A phenylalanine on one of the target's helices stands out in this site, with several turns of a binder helix gathered around it. Nearby, the binder's two strands pair with target strands through backbone hydrogen bonds. The target is the NB-ARC domain of the probable disease resistance protein At5g66900 from Arabidopsis thaliana, and the binder is a 79-residue minibinder. Every structure here, and every gain, loss or lack of change in binding, is a computed estimate rather than a measurement.

Target sequence: PVFRDLCSVPKLDKVIVGLDWPLGELKKRLLDDSVVTLVVSAPPGCGKTTLVSRLCDDPDIKGKFKHIFFNVVSNTPNFRVIVQNLLQHNGYNALTFENDSQAEVGLRKLLEELKENGPILLVLDDVW

Starting binder: QRRAQLVTFGDPDEDAYEAADLFAVDEDDEDLLVRVLVLLSSSRRRSPAQRRRLRRLLRLVRRLIRIFIRTMRAARRRQ

Backbone model:
Amino acid sequence: PVFRDLCSVPKLDKVIVGLDWPLGELKKRLLDDSVVTLVVSAPPGCGKTTLVSRLCDDPDIKGKFKHIFFNVVSNTPNFRVIVQNLLQHNGYNALTFENDSQAEVGLRKLLEELKENGPILLVLDDVW
Amino acid sequence: QRRAQLVTFGDPDEDAYEAADLFAVDEDDEDLLVRVLVLLSSSRRRSPAQRRRLRRLLRLVRRLIRIFIRTMRAARRRQ
Repeated sequence: PVFRDLCSVPKLDKVIVGLDWPLGELKKRLLDDSVVTLVVSAPPGCGKTTLVSRLCDDPDIKGKFKHIFFNVVSNTPNFRVIVQNLLQHNGYNALTFENDSQAEVGLRKLLEELKENGPILLVLDDVW
Repeated sequence: QRRAQLVTFGDPDEDAYEAADLFAVDEDDEDLLVRVLVLLSSSRRRSPAQRRRLRRLLRLVRRLIRIFIRTMRAARRRQ
């Protein structure tokens, strides 16, 4: 028997077996310059966070995107917390924002300070 | 406006289709400096509370997308 079960087996034109097919499909779409936002809808606990981790470690993805921002969203989504986590993961001080506008300014400053103007990949993983 | 693409594993999730419309971004020059990957936990049927949480998340994501794109577009113009 083959252990290639991840979530479900969709229709033939979207056959997904284990992590290899979903990874290849997502990578193809992320490398396609006509796509700005890619939304993945998958059952909870099906391995989508692992899929994303492998995608972000992929040499072609890392070669294309000069900066990869990753955040796992909490069960109570909060703009300031998301921004705080993004800043911390990129080596900035842990900040406590007084309001959403202050957080937006902090995020803008991070983005303006990036050394490369190449493509950015922003990954938001909602496990809830 | 440029629409988000949706990839669904398993059963259809009607709320995920709404995400594609909400995440549309106005890209006059085909600015390709930012790509966004959003992973959502699918559900066939959400309670009203779950739906309210999802809508809050989608609006937060839309705000983030706009900040990233607008900021990077402005930074590119300075080169």

That phenylalanine is target F79, and binder L60, R63, L64 and I67 reach it from the second helix. Each candidate makes its swaps in the binder, starting from the running best, which at first is the starting design.

## Candidate 1: V7Q and I67N

Together, V7Q and I67N are predicted to leave binding about the same. On the first strand, Q7 keeps the backbone pairing and the contact with target L26, and hydrogen-bonds to target R29. On the second helix, the polar N67 still meets target F79 but loses target E104 and L107. The effects may offset each other or both be small. Neither swap is kept.

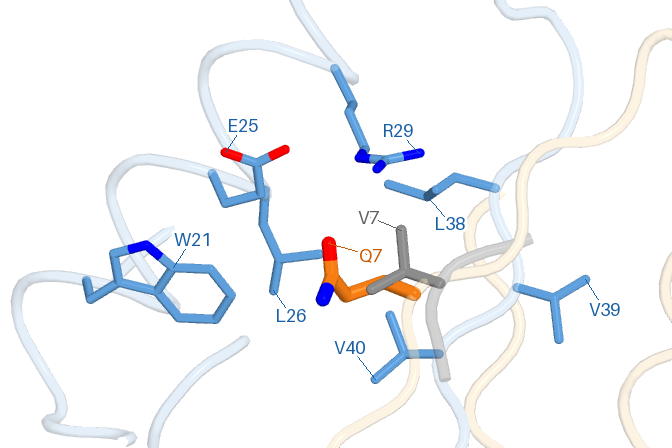
V7Q near target L26 and R29, with the old side chain gray, the new one orange and target residues blue. Throughout, dashed lines are the polar contacts of just the one model drawn; some don't hold up in repeat predictions, and the text doesn't count them.

## Candidate 2: R63H

R63H makes no clear difference to predicted binding and is set aside. Histidine stays against target F79 but gives up arginine's salt bridges with target D100 and E104. These charge pairs appear to contribute little, perhaps because water competes for them.

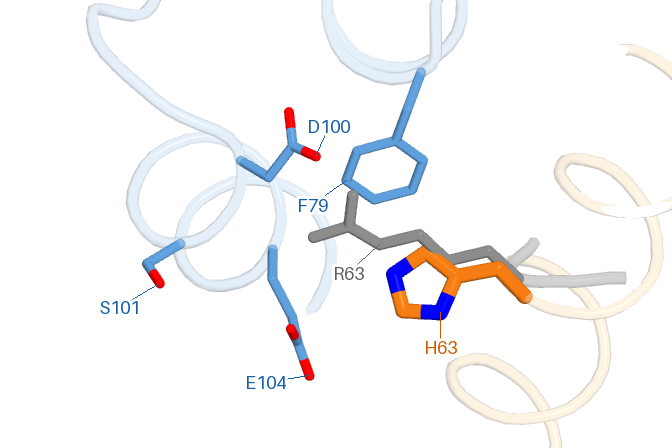
R63H beside target F79, D100 and E104.

## Candidate 3: E27D and S42R

With E27D and S42R, the design is predicted to bind much as before. Both sit in loops, and position 27 makes no lasting target contact with either acid. R42 retains the backbone pairing with target A42 while trading contact with target S41 for target P43. The starting design remains the running best.

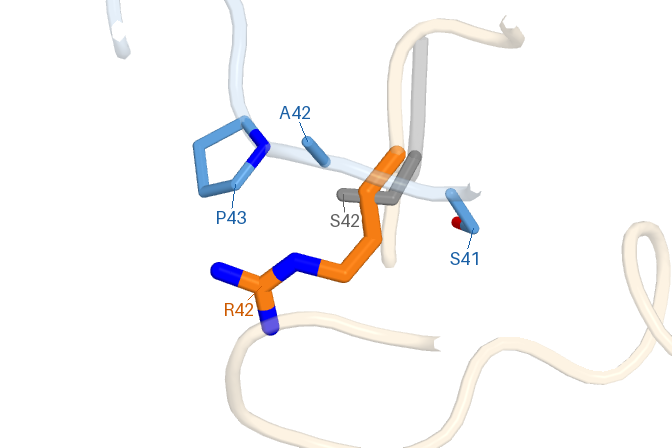
S42R alongside target S41, A42 and P43.

## Candidate 4: V36I

V36I is predicted to strengthen binding slightly, and it enters the running best. This second-strand residue keeps the same partners, pairing with the backbone of target V36 and L38 and resting against target T37 and L122. Isoleucine shares valine's strand-friendly branching, and its extra carbon may fill the space a little better. Nearby, binder L33 and V34 pick up contacts with target P119 and I120, respectively.

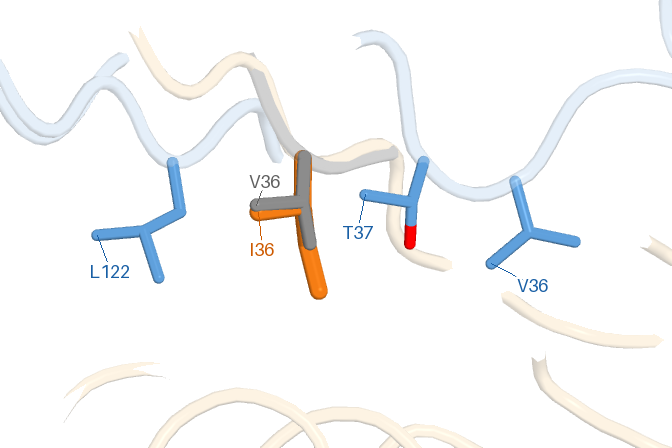
Binder V36I among target V36, T37 and L122.

## Candidate 5: S41V

Predicted binding holds steady with S41V, which is not adopted. At the end of the second strand, serine hydrogen-bonds to target K48 and the backbone of target D126. Valine has no hydroxyl for these bonds, but it stays against target P44 and reaches target V127 and W128. Nonpolar contact plausibly makes up for the polar loss.

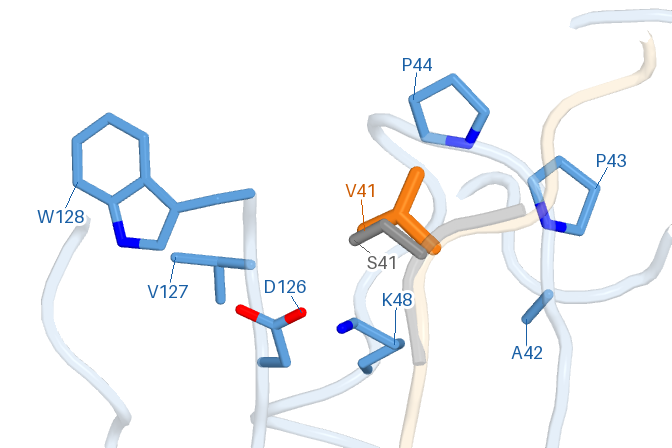
S41V with target P44, K48, D126, V127 and W128.

## Candidate 6: R2P and S41V

Combining R2P with S41V is predicted to have little effect on binding. Near the binder's N-terminus, proline loses arginine's contact with target V36, but binder R3 takes up that contact, which may compensate. V41 again gives up serine's hydrogen bonds, this time lying against target P44 and V127. The running best is unchanged.

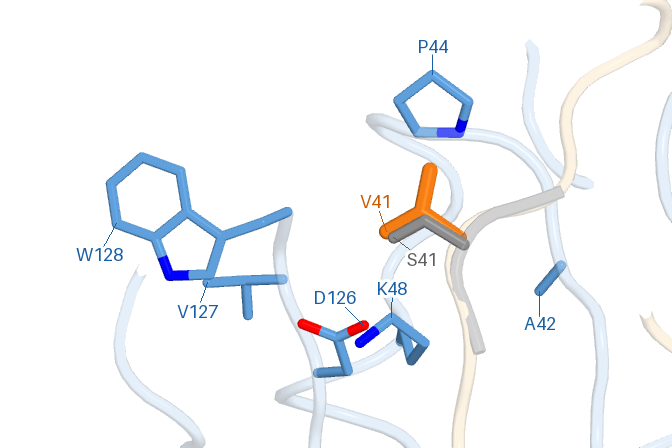
S41V near target P44, K48 and V127.

## Candidate 7: L37I and I65H

The candidate carrying L37I and I65H is predicted to bind more weakly and is dropped. On the second strand, I37 preserves the backbone pairing and contact with target V123, while exchanging target L38 for L30 and L121. On the second helix, I65 only grazes target T37, whereas H65 leans on target V36. A more polar ring might disturb how the helix sits, but this pair cannot show which swap is responsible.

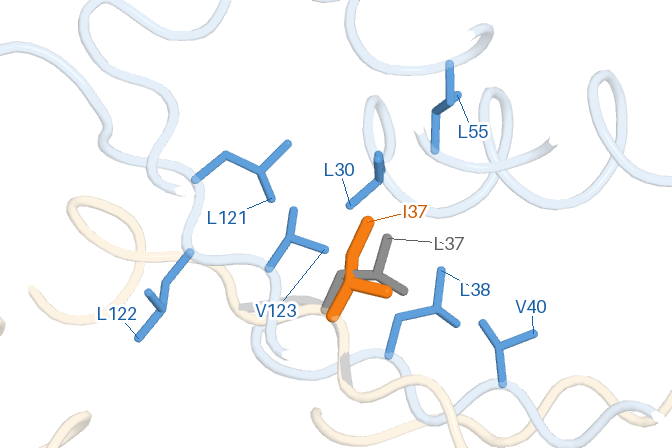
L37I among target L30, L38, L121 and V123.

## Candidate 8: F9T and R35Y

F9T and R35Y together are predicted to weaken binding, so neither is kept. On the first strand, F9 spreads across target W21, P22, V40 and A42, of which the small threonine retains only W21. On the second strand, Y35 finds contacts that include target K64 and P119, but loses arginine's salt bridge with target D33 and its hydrogen bonds to the backbone of target D33 and V35. Either the lost nonpolar cover or the lost polar bonds could account for the result.

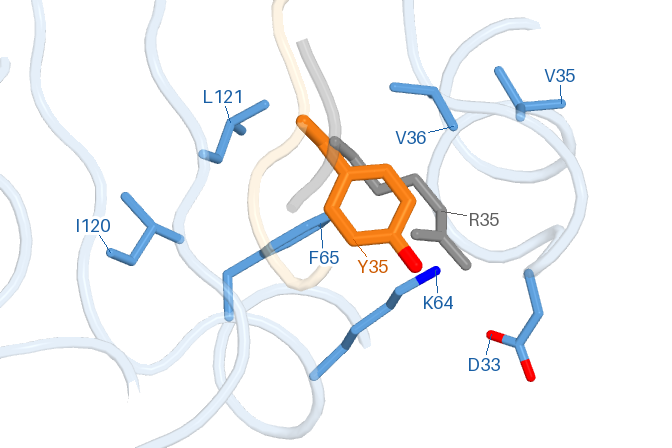
R35Y beside target D33, V35, K64 and F65.

## Candidate 9: V25Y and S41R

V25Y with S41R leaves predicted binding essentially level, and the running best stands. Loop position 25 has no consistent target partner before or after. R41 touches target P44 but lacks serine's bonds to target K48 and D126. As with valine, those bonds seem dispensable.

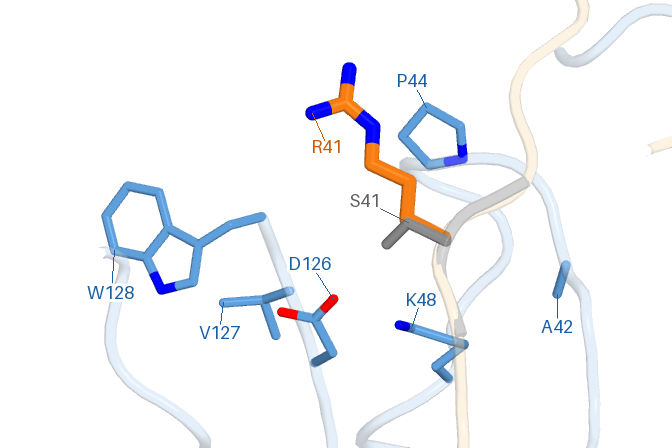
S41R near target P44, K48 and D126.

## Candidate 10: A4K and R78N

A4K and R78N are predicted neither to strengthen nor to weaken binding, and are not carried forward. On the first strand, A4 rests on target T37, while K4 instead hydrogen-bonds with target R29 and S34. Neighbouring binder Q5 loses its bonds to target R29 and T37, so the segment seems to exchange one arrangement for a comparable one. Position 78, in the tail, has no persistent contact in either form.

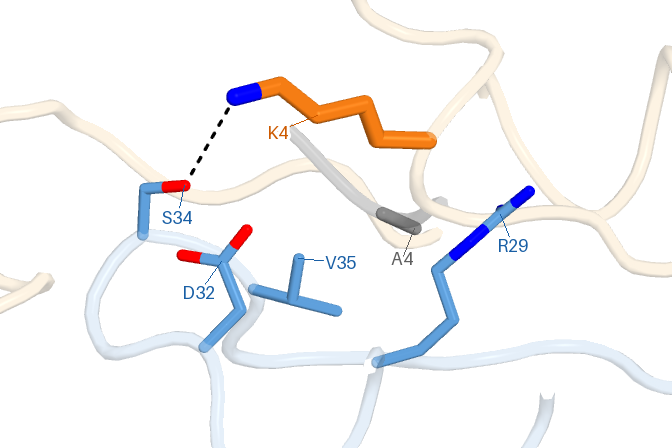
A4K near target R29 and S34, with the old binder laid onto the new pose.

## Candidate 11: Q5D and L33Y

After Q5D and L33Y, the design is predicted to bind about as tightly as the running best, which stays in place. On the first strand, D5 turns a hydrogen bond with target R29 into a salt bridge. In the loop, Y33 keeps leucine's contact with target P119 and backbone bond with target I120. The added charge pair brings no evident benefit in this combination.

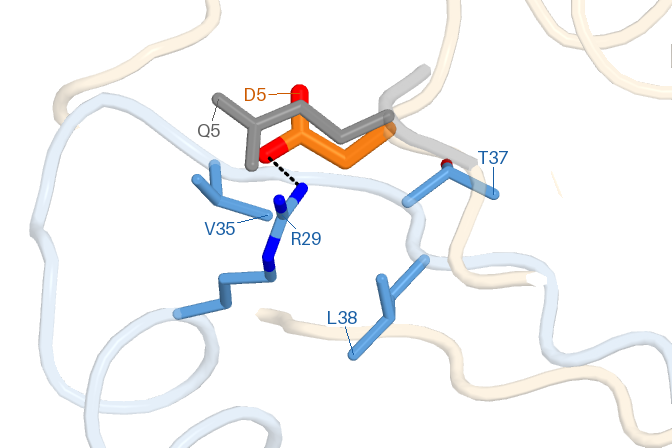
Q5D beside target R29, V35 and T37.

## Candidate 12: R56V and F68Y

The swaps R56V and F68Y are predicted to weaken binding and are discarded. Both lie on the second helix, where position 56 only brushes target P77 either way. F68 sits among target L86, L107, L111, I120 and L122, but Y68 keeps only L111 and L122. Burying a hydroxyl among hydrocarbon side chains is costly, so tyrosine is the likelier cause, although valine's poor fit to helices could contribute.

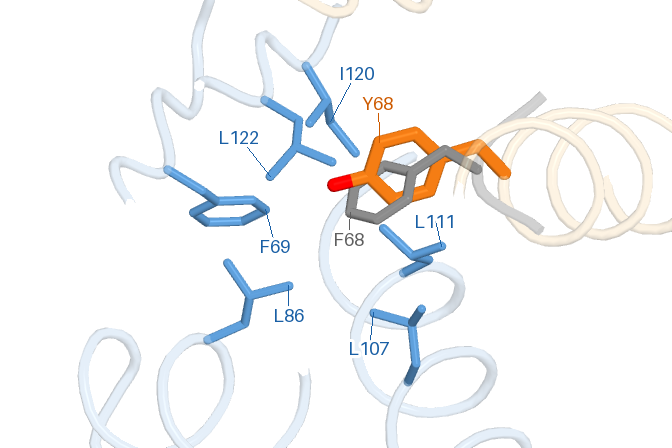
F68Y among target L86, L107, L111, I120 and L122.

## Candidate 13: A4N and A20P

With A4N and A20P, the design is predicted to bind more weakly, and the running best stays. N4 keeps alanine's contact with target T37 and adds a hydrogen bond to it. P20 loses a faint contact with target V39. Proline also lacks the backbone NH that a helix relies on, so distortion of the binder's first helix is a reasonable, though unproven, explanation.

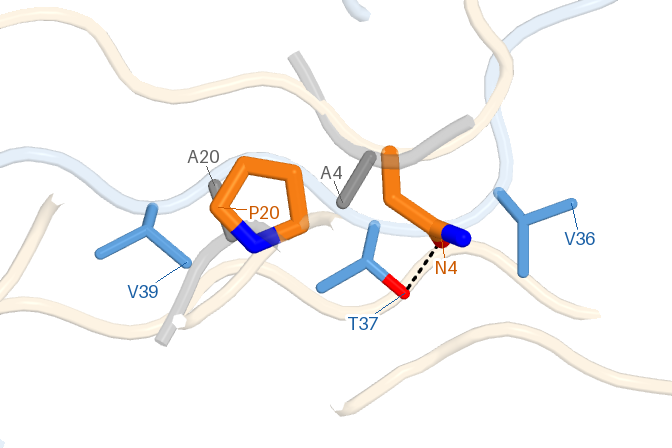
A4N and A20P with target V36, T37 and V39.

## Candidate 14: T8S and L60I

The candidate with T8S and L60I is predicted to bind slightly more tightly and becomes the running best. First-strand position 8 only skims target S41 in either form. On the second helix, I60 keeps target P77, N78 and F79 but no longer reaches target I82. Binder R70 also loses its close approach to the like-charged target R108. The swapped residues' own contacts do not explain the gain.

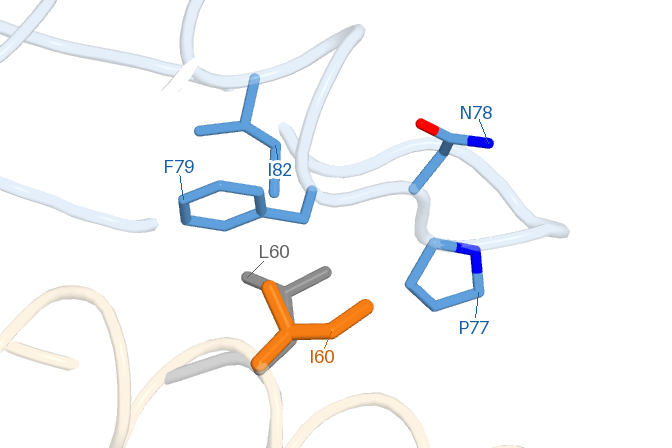
L60I beside target P77, N78, F79 and I82.

## Candidate 15: R2P and I36V

R2P paired with I36V is predicted to weaken binding, and both are left behind. P2 exchanges contact with target V36 for glancing contacts with target S34 and V35. Binder position 36 keeps its partners, but the neighbouring contacts with target P119 and I120 gained in candidate 4 disappear. Since R2P is tolerated in candidate 6, the return to valine is the more probable cause.

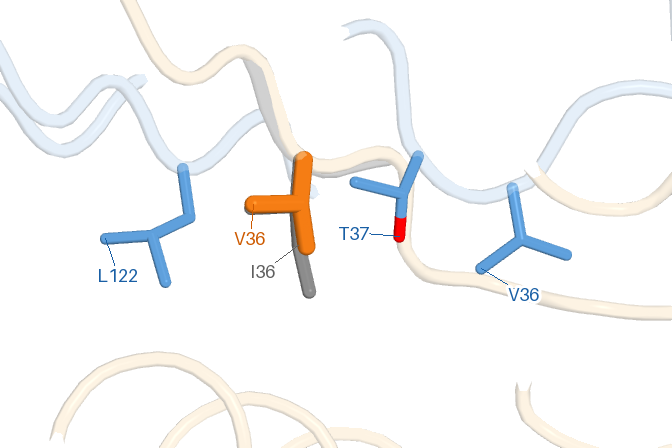
Binder I36V among target V36, T37 and L122.

## Candidate 16: A4N and L57Q

A4N and L57Q are predicted to strengthen binding slightly, and both join the running best. N4 replaces alanine's nonpolar contact with target T37 by a hydrogen bond. On the second helix, Q57 keeps target V73 and P77, shifts from target D126 to V127, and bonds to the backbone of target W128. Glutamine may suit this spot because its carbon stem can lie against side chains while its amide reaches loop backbone. Neither swap is tested alone, so the gain belongs to the pair.

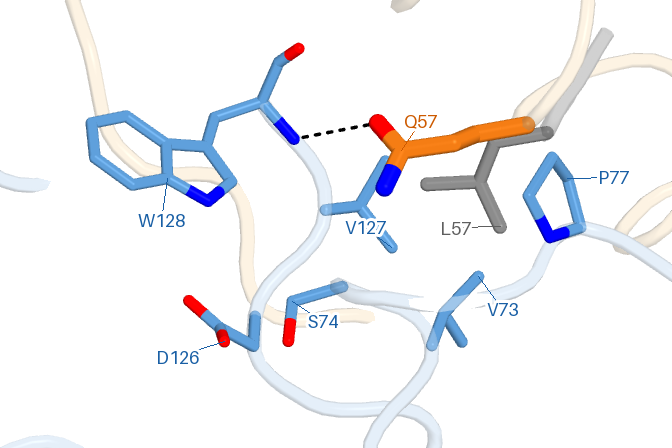
L57Q with target V73, P77, V127 and W128.

## Candidate 17: N4A and L40F

N4A with L40F produces no appreciable change in predicted binding, and the pair is not retained. A4 loses the hydrogen bond to target T37. On the second strand, F40 preserves the backbone pairing and contact with target V127, while moving from target V39 to S41. A small loss could be masking a small gain, or both swaps could be neutral.

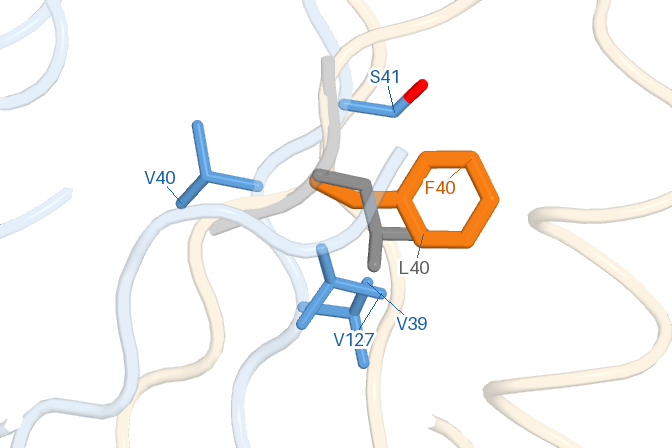
L40F beside target V39, S41 and V127.

## Candidate 18: L37I and L40F

Given L37I and L40F, the design is predicted to bind slightly more tightly, and both swaps are kept. I37 holds on to target L38 and V123 and adds target V40, while F40 again meets target S41 and V127. Both residue types favour strands and may fit the shared sheet better together. Each appears earlier with another partner and no predicted gain, so neither can take sole credit.

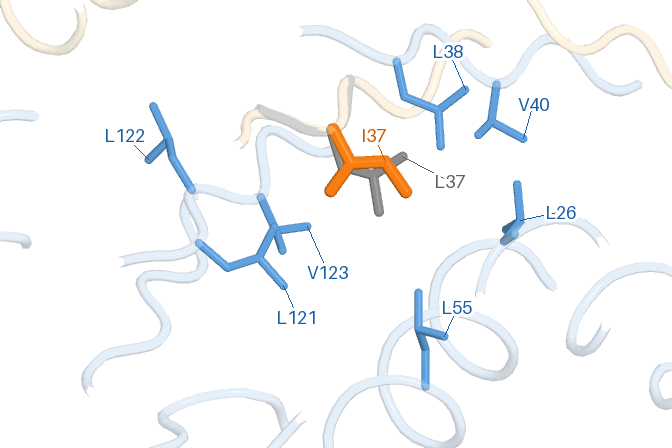
L37I among target L38, V40 and V123.

## The resulting design

Candidate 18 is the best overall, carrying A4N, T8S, V36I, L37I, L40F, L57Q and L60I. Although each accepted step is slight, it is predicted to bind far more tightly than the starting design, and its interface is modelled with confidence.

Final binder: QRRNQLVSFGDPDEDAYEAADLFAVDEDDEDLLVRIIVLFSSSRRRSPAQRRRLRRQLRIVRRLIRIFIRTMRAARRRQ

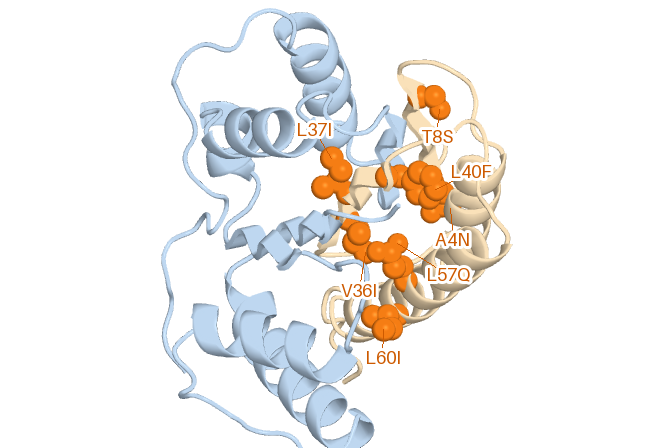
The whole final complex, with the target pale blue, the binder pale orange and side chains that differ from the start as orange spheres.

## What this target wants

The predictions favour a binder whose strands pair with target residues 36 to 42 and 120 to 127. The middle of its second strand should be hydrophobic, with isoleucine at 36, the only gain traced to a single swap, and I37 and F40 as a pair. Its second helix should present nonpolar I60, L64 and I67 to target F79, and F68 to the pocket around target L107, L111 and L122. Binder N4 and Q57 are favoured together, their amides reaching target T37 and the backbone around target W128.

Binder position 41 tolerates varied side chains, and salt bridges from positions 5 and 63 show no clear predicted benefit. The cautions all come from paired swaps and are therefore less certain. The predictions favour keeping the large ring at binder position 9 and arginine at 35, and avoiding a hydroxyl on the ring at 68, histidine at 65 and proline at 20 in the first helix.